Client: My target is a DUF4398 domain-containing protein from Bdellovibrionota, possibly just one domain of it.

Target sequence: MEMSLAQVAFLAAREAKAQTLAPGIFRKAEFYYLKAKSAYKRKYFNKAKQYAILSKKFSEKAEFIAIRKQTLENL

Starting minibinder: DDDDDDDDDDELYKLQEEFINILEKIVEIYAKVNKKNPKLIKKLLKQIKIFKAVLKILSDTDDDEIDEASVERRKLMKNIVKNFKKLKKKAQ

Backbone model:
Amino acid sequence: MEMSLAQVAFLAAREAKAQTLAPGIFRKAEFYYLKAKSAYKRKYFNKAKQYAILSKKFSEKAEFIAIRKQTLENL
Amino acid sequence: DDDDDDDDDDELYKLQEEFINILEKIVEIYAKVNKKNPKLIKKLLKQIKIFKAVLKILSDTDDDEIDEASVERRKLMKNIVKNFKKLKKKAQ
């Protein structure tokens, strides 16, 4: 559950171009996303859950910052 | 603080509320000066009202229903921005 939600949120942040529009927050989202995947692959499921929650949180913030910039840029 | 505390979550919800309030004011201006798109304007204002309600639930709630509200929040945000861009294009 948490890994799937983190993946959706991370891909949504990339689709919003957060890697360029919110790079600092996006790097945090990516860092924890990769740690969650690594922990899941190694069967450390409690750690994978913790990292996935963090990745989702930073991904959602990065996505929002990117959406806000794109939306308000041409006002 | 970089930690996962309540202040960090409140900051994101506060920022989203500020953004949606800006969009609402712009939509209300379009409603006054450009009467060509009444159905789209009404739809946007309704979606904005619902989004604010979902944000309040997310900021006030700490249970399993948060996952469903989080999905609805993202869907509403995407739809609001899409329709706002459509309205902005039609007003230009």
């Amino acid at each position: 559950m948490e890994m799937s939600l983190a993946q959706v949120a991370f891909l949504a942040a990339r689709e919003a171009k957060a890697q360029t529009l919110a790079p600092g927050i996006f790097r945090k989202a990516e860092f924890y996303y990769l740690k969650a995947k690594s922990a899941y692959k190694r069967k450390y499921f409690n750690k994978a859950k913790q990292y996935a929650i963090l990745s989702k949180k930073f991904s959602e913030k990065a996505e929002f910052i990117a959406i806000r910039k794109q939306t308000l840029e041409n006002l | 603080d970089d930690d996962d505390d309540d202040d960090d979550d409140d900051e994101l919800y506060k920022l989203q509320e500020e953004f949606i309030n800006i969009l609402e004011k712009i939509v209300e201006i379009y409603a006054k000066v450009n009467k060509k798109n009444p159905k789209l304007i009404k739809k946007l204002l309704k979606q904005i009202k619902i989004f604010k309600a979902v944000l309040k639930i997310l900021s006030d709630t700490d249970d399993d229903e948060i996952d469903e509200a989080s999905v609805e929040r993202r869907k509403l945000m995407k739809n609001i921005v899409k329709n706002f861009k459509k309205l902005k294009k039609k007003a230009q």

What is the site like?

Consultant: It is mostly helical. The target's F64, I67, L72 and L75 offer hydrophobic surface beside the charged K57, E60, K61 and E63, and the binder meets them with its first and third helices. All structures and outcomes here are computed predictions, with no lab measurement behind them.

Client: What does L12F do in the first round?

Consultant: Predicted affinity rises. In the binder's first helix, leucine and phenylalanine both rest against the target's E60, K61 and F64, but the broader ring probably covers them better. L12F is carried forward.

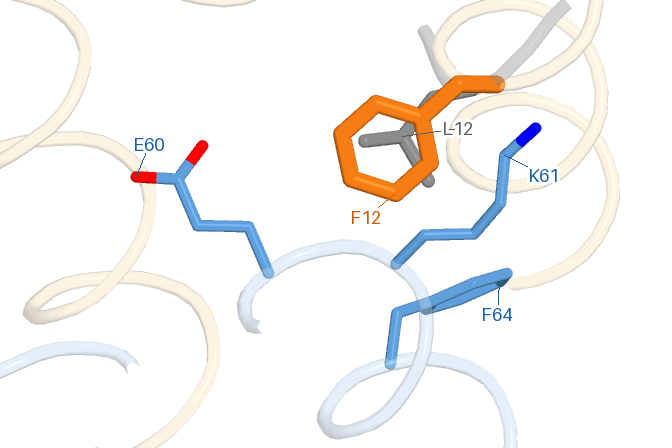
L12F beside the target's E60, K61 and F64, with the old side chain gray, the new one orange and target residues blue. These views use one predicted model apiece and draw its polar contacts as dashes; the text counts only contacts that most of the models share.

Client: And D4Q/F84K?

Consultant: The pair is predicted to be very harmful. Binder position 4 has no stable contact either way. In the third helix, F84 lies against the target's T71 and L75, whereas lysine leaves L75 and hydrogen-bonds to Q70. The binder shifts, and its F12 and L15 lose the target's F64. Removing a hydrophobic anchor is the likely cause, though neither mutation is tried alone.

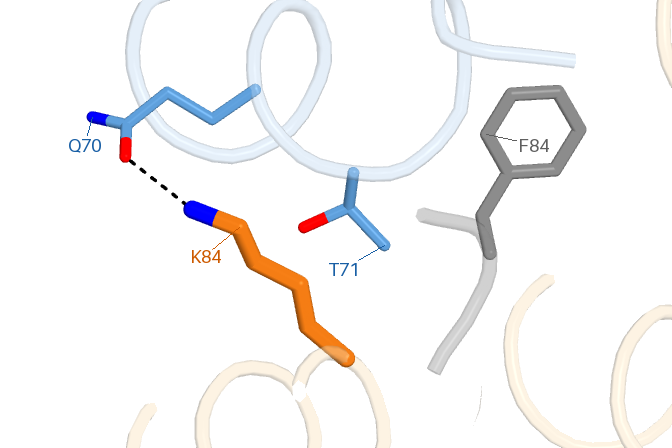
F84K with the target's Q70 and T71, the old binder overlaid on the new pose.

Client: How about F12V/K78L?

Consultant: That is expected to be a weaker binder. Valine at 12 keeps only the target's K61, giving up E60 and F64, while binder position 78 merely grazes the target with either side chain. The short valine seems the likelier culprit.

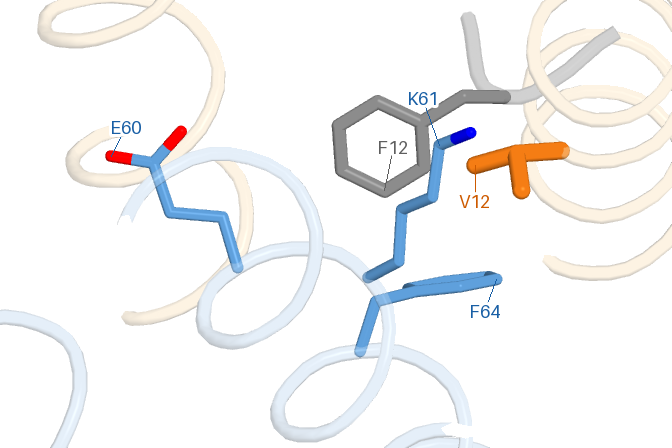
F12V with the target's E60, K61 and F64.

Client: What about D3N?

Consultant: It is predicted to be harmless, with no gain either. In the binder's acidic N-terminal tail, neither side chain holds on to the target.

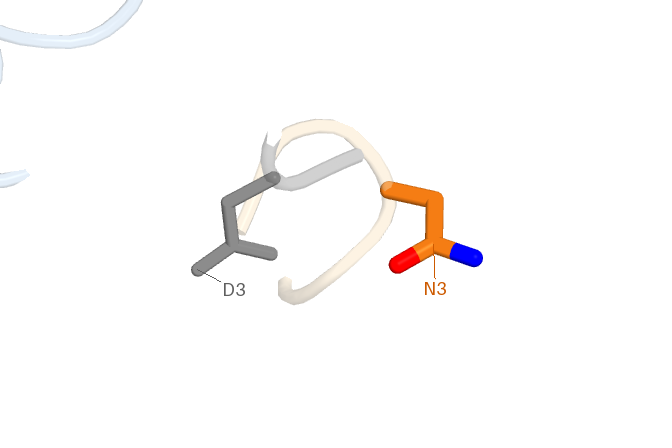
D3N, the old binder overlaid on the new pose, with no target residue near enough to draw.

Client: What happens with D9E/R73Y?

Consultant: Predicted affinity falls. The binder's D9 forms a salt bridge with the target's K57, and the longer glutamate switches to K61. The binder's R73 brushes the target's E60 and E63, while tyrosine finds no lasting partner. Either mutation could be responsible.

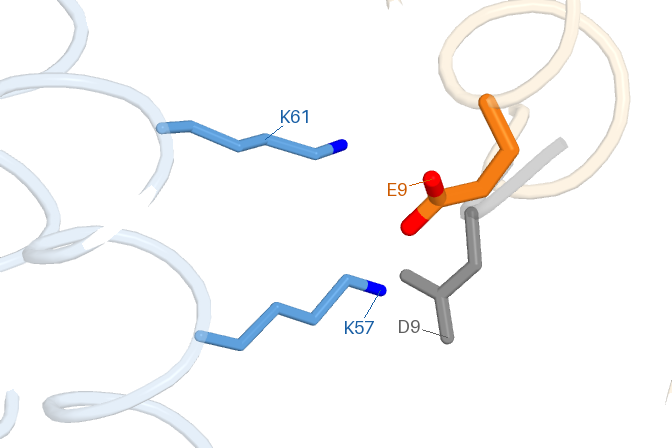
D9E with the target's K57 and K61.

Client: And R73F by itself?

Consultant: It is expected to hurt. Like tyrosine, phenylalanine makes no stable contact from this third-helix position, and the binder's F12 loses the target's E60. Arginine's touch is light, but its positive charge probably suits the target's acidic E60 and E63 better than either ring.

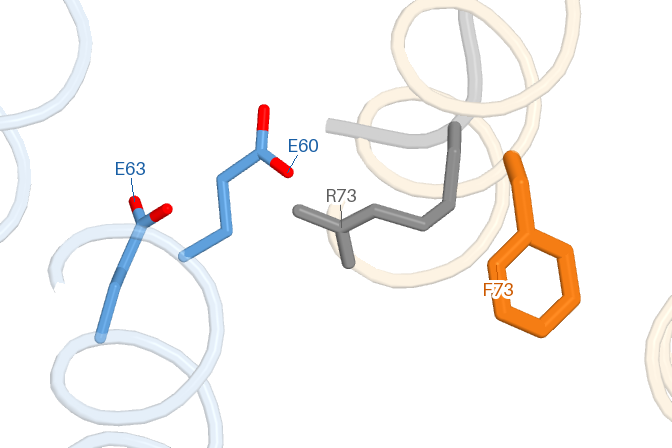
R73F with the target's E60 and E63.

Client: What does V81F give?

Consultant: A much weaker binder is expected. Valine in the third helix sits on the target's I67. Phenylalanine reaches Q70 and T71 too, but the binder's L15 loses the target's F64. The ring may be too bulky for the helices to settle together, although the contacts alone do not explain so large a drop.

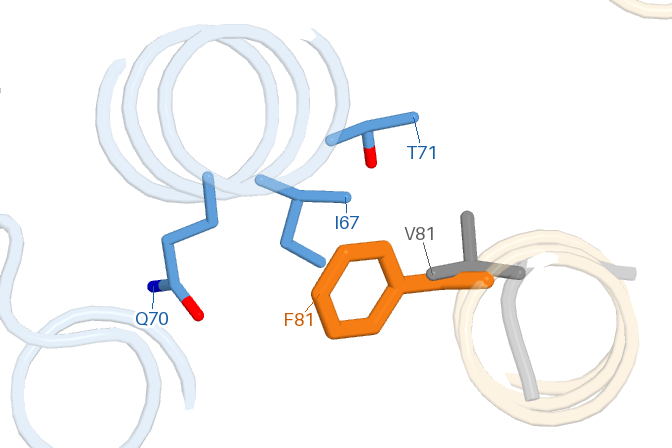
V81F with the target's I67, Q70 and T71.

Client: How does Q16L/I26L fare?

Consultant: Predicted affinity falls sharply. Both lie in the binder's first helix and keep their target partners, F64 for position 16 and L75 for 26. Yet the pose moves, breaking the hydrogen bond from the binder's S70 to the target's K56 and parting the binder's F12 from E60. Side-chain shape may matter, but the blame cannot be divided.

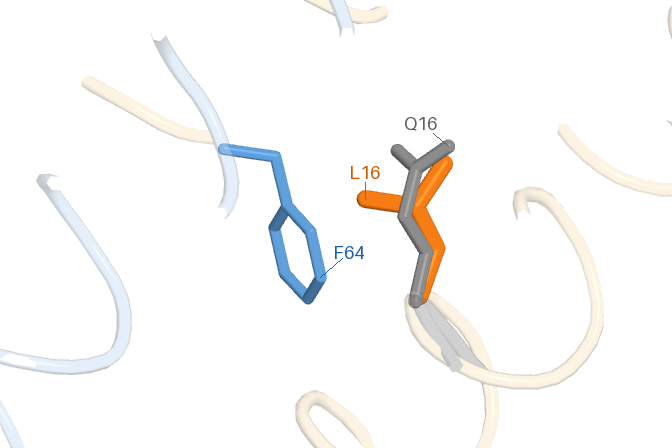
Q16L with the target's F64.

Client: What about L15E/K78Y?

Consultant: Together they are predicted to be helpful. Glutamate at 15 gives up leucine's packing on the target's F64. At 78, where lysine hardly makes contact, tyrosine lies against the target's E63 and I67 and hydrogen-bonds to E63. The binder's R73 also gains a salt bridge to that glutamate. A ring with a hydroxyl plausibly suits this half-polar patch, though its effect is not isolated. Both mutations join L12F in the best design so far.

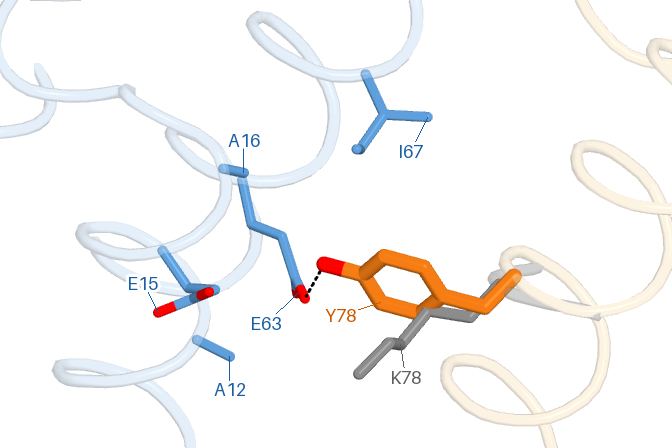
K78Y with the target's A12, E15, A16, E63 and I67.

Client: And D64E?

Consultant: Predicted affinity is essentially unchanged. Aspartate at this third-helix position has no regular partner, and glutamate only skims the target's E2. It is not kept.

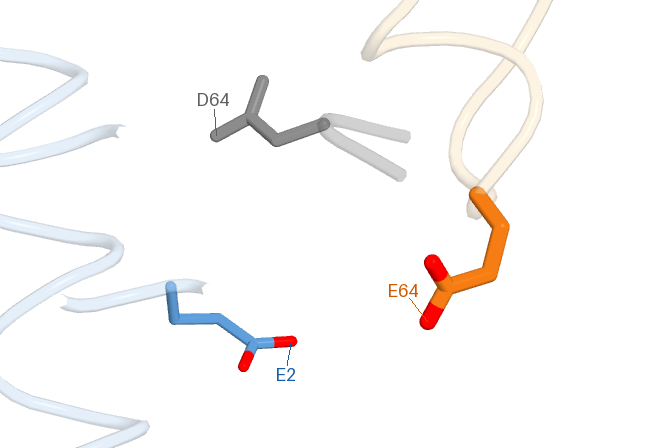
D64E with the target's E2, the old binder overlaid on the new pose.

Client: What does D7F do?

Consultant: It is expected to help. Aspartate in the binder's tail has no settled contact, whereas phenylalanine nestles against the target's K57, F58 and K61. The binder's D5 also gains a salt bridge to the target's K28 and a hydrogen bond to Y32. The ring probably pins the tail down by packing on F58 and the lysines' hydrocarbon stems. D7F is added to the best design so far.

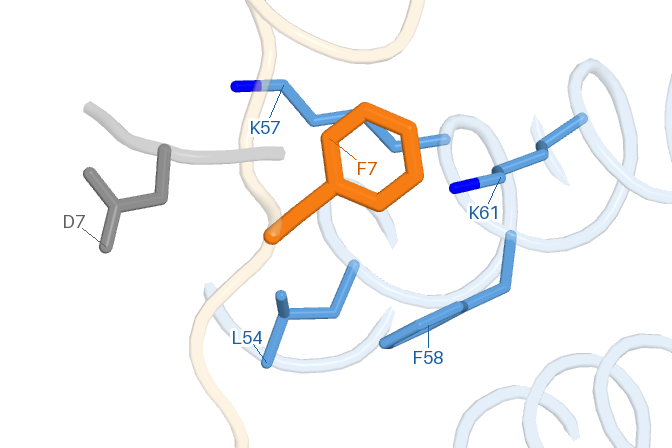
D7F with the target's L54, K57, F58 and K61, the old binder overlaid on the new pose.

Client: How about D6V/E15Q?

Consultant: The pair is predicted to be harmless, but no better. Valine at 6 drops a faint contact with the target's F58. The binder's E15 by now forms a salt bridge with the target's K61, which neutral glutamine cannot keep, so that bridge looks dispensable.

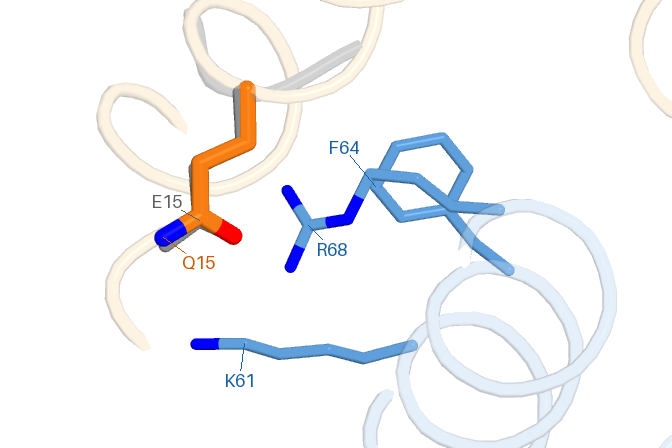
E15Q with the target's K61, F64 and R68.

Client: And E11R?

Consultant: Predicted affinity holds about level. Reversing this first-helix charge removes a salt bridge to the target's K61, and arginine finds no new partner. The binder's E15, which pairs with the same lysine, may compensate.

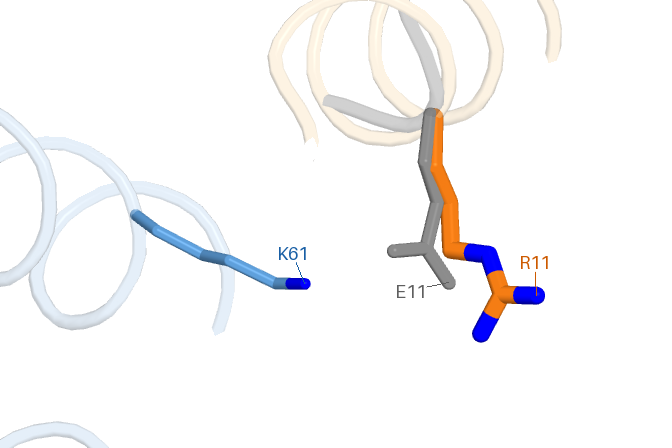
E11R with the target's K61.

Client: What comes of D3I/F84Y?

Consultant: No real change in affinity is predicted. Isoleucine brings the previously unengaged binder position 3 onto the target's Q50, Y51 and L54, and nearby tail aspartates gain salt bridges. Tyrosine at 84 keeps the target's T71 but loses L75. A gain and a loss may cancel, or both may be minor. Neither mutation is kept.

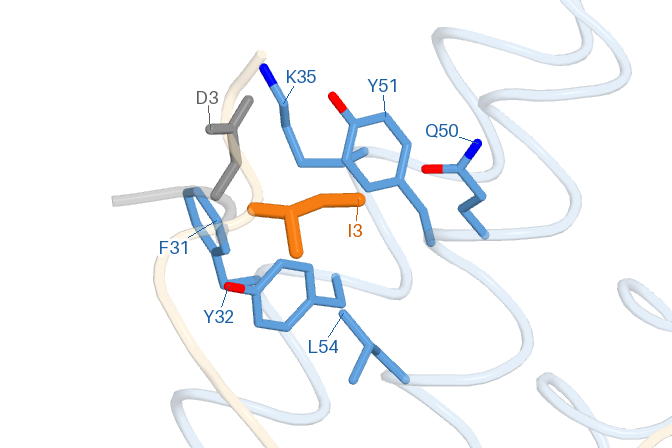
D3I with the target's F31, Y32, K35, Q50, Y51 and L54.

Client: What about D2R/D6E?

Consultant: It is expected neither to help nor to hurt. In the binder's tail, arginine at 2 loses a glancing contact with the target's F31 and Y32, and position 6 still only brushes F58.

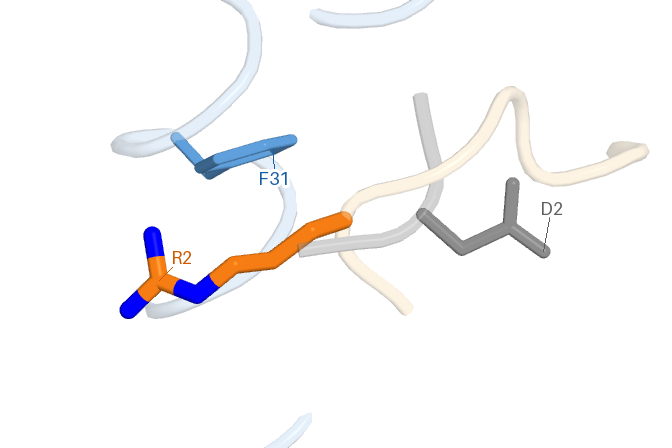
D2R with the target's F31.

Client: And D67S?

Consultant: It is predicted to be harmless. The binder's D67, in the third helix, touches the target's L5 and serine does not, so that contact apparently contributes little.

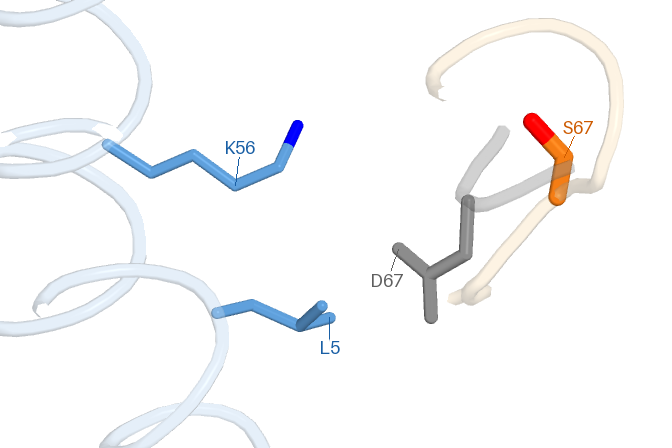
D67S with the target's L5 and K56.

Client: Which design comes out best overall?

Consultant: The one carrying D7F/L12F/L15E/K78Y. It is expected to be a far stronger binder than the start, and its interface is predicted with confidence.

Final sequence: DDDDDDFDDDEFYKEQEEFINILEKIVEIYAKVNKKNPKLIKKLLKQIKIFKAVLKILSDTDDDEIDEASVERRKLMYNIVKNFKKLKKKAQ

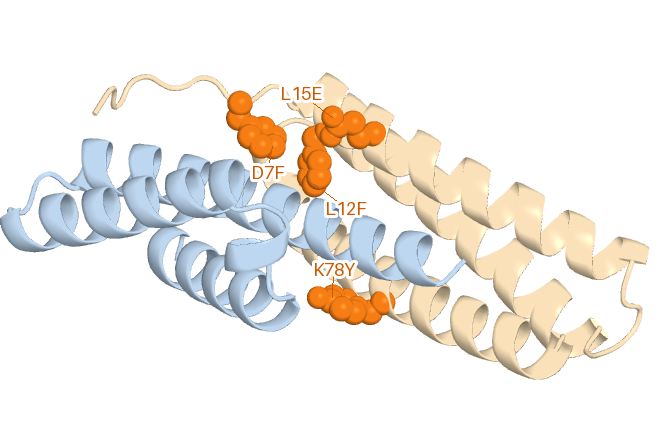
The final complex, with the target pale blue, the binder pale orange and side chains that differ from the start as orange spheres.

Client: So what does this target want from a binder?

Consultant: The predictions favor well-placed aromatic rings: binder F7 against the target's K57, F58 and K61, and binder F12 across E60, K61 and F64. The binder's F19, never varied, covers the target's F64, R68, T71 and L72, while its F84 meets T71 and L75. Around the target's E63, they favor arginine at binder position 73 and, from a paired mutation, tyrosine at 78.

They argue against a ring at binder position 73 or 81, where arginine and the small valine do better. With less certainty, since these mutations come in pairs, they disfavor valine at 12, lysine at 84, and leucines replacing the binder's Q16 and I26. Changes at binder positions 2, 3, 6, 64 and 67, or losing a single salt bridge to the target's K61, make little predicted difference.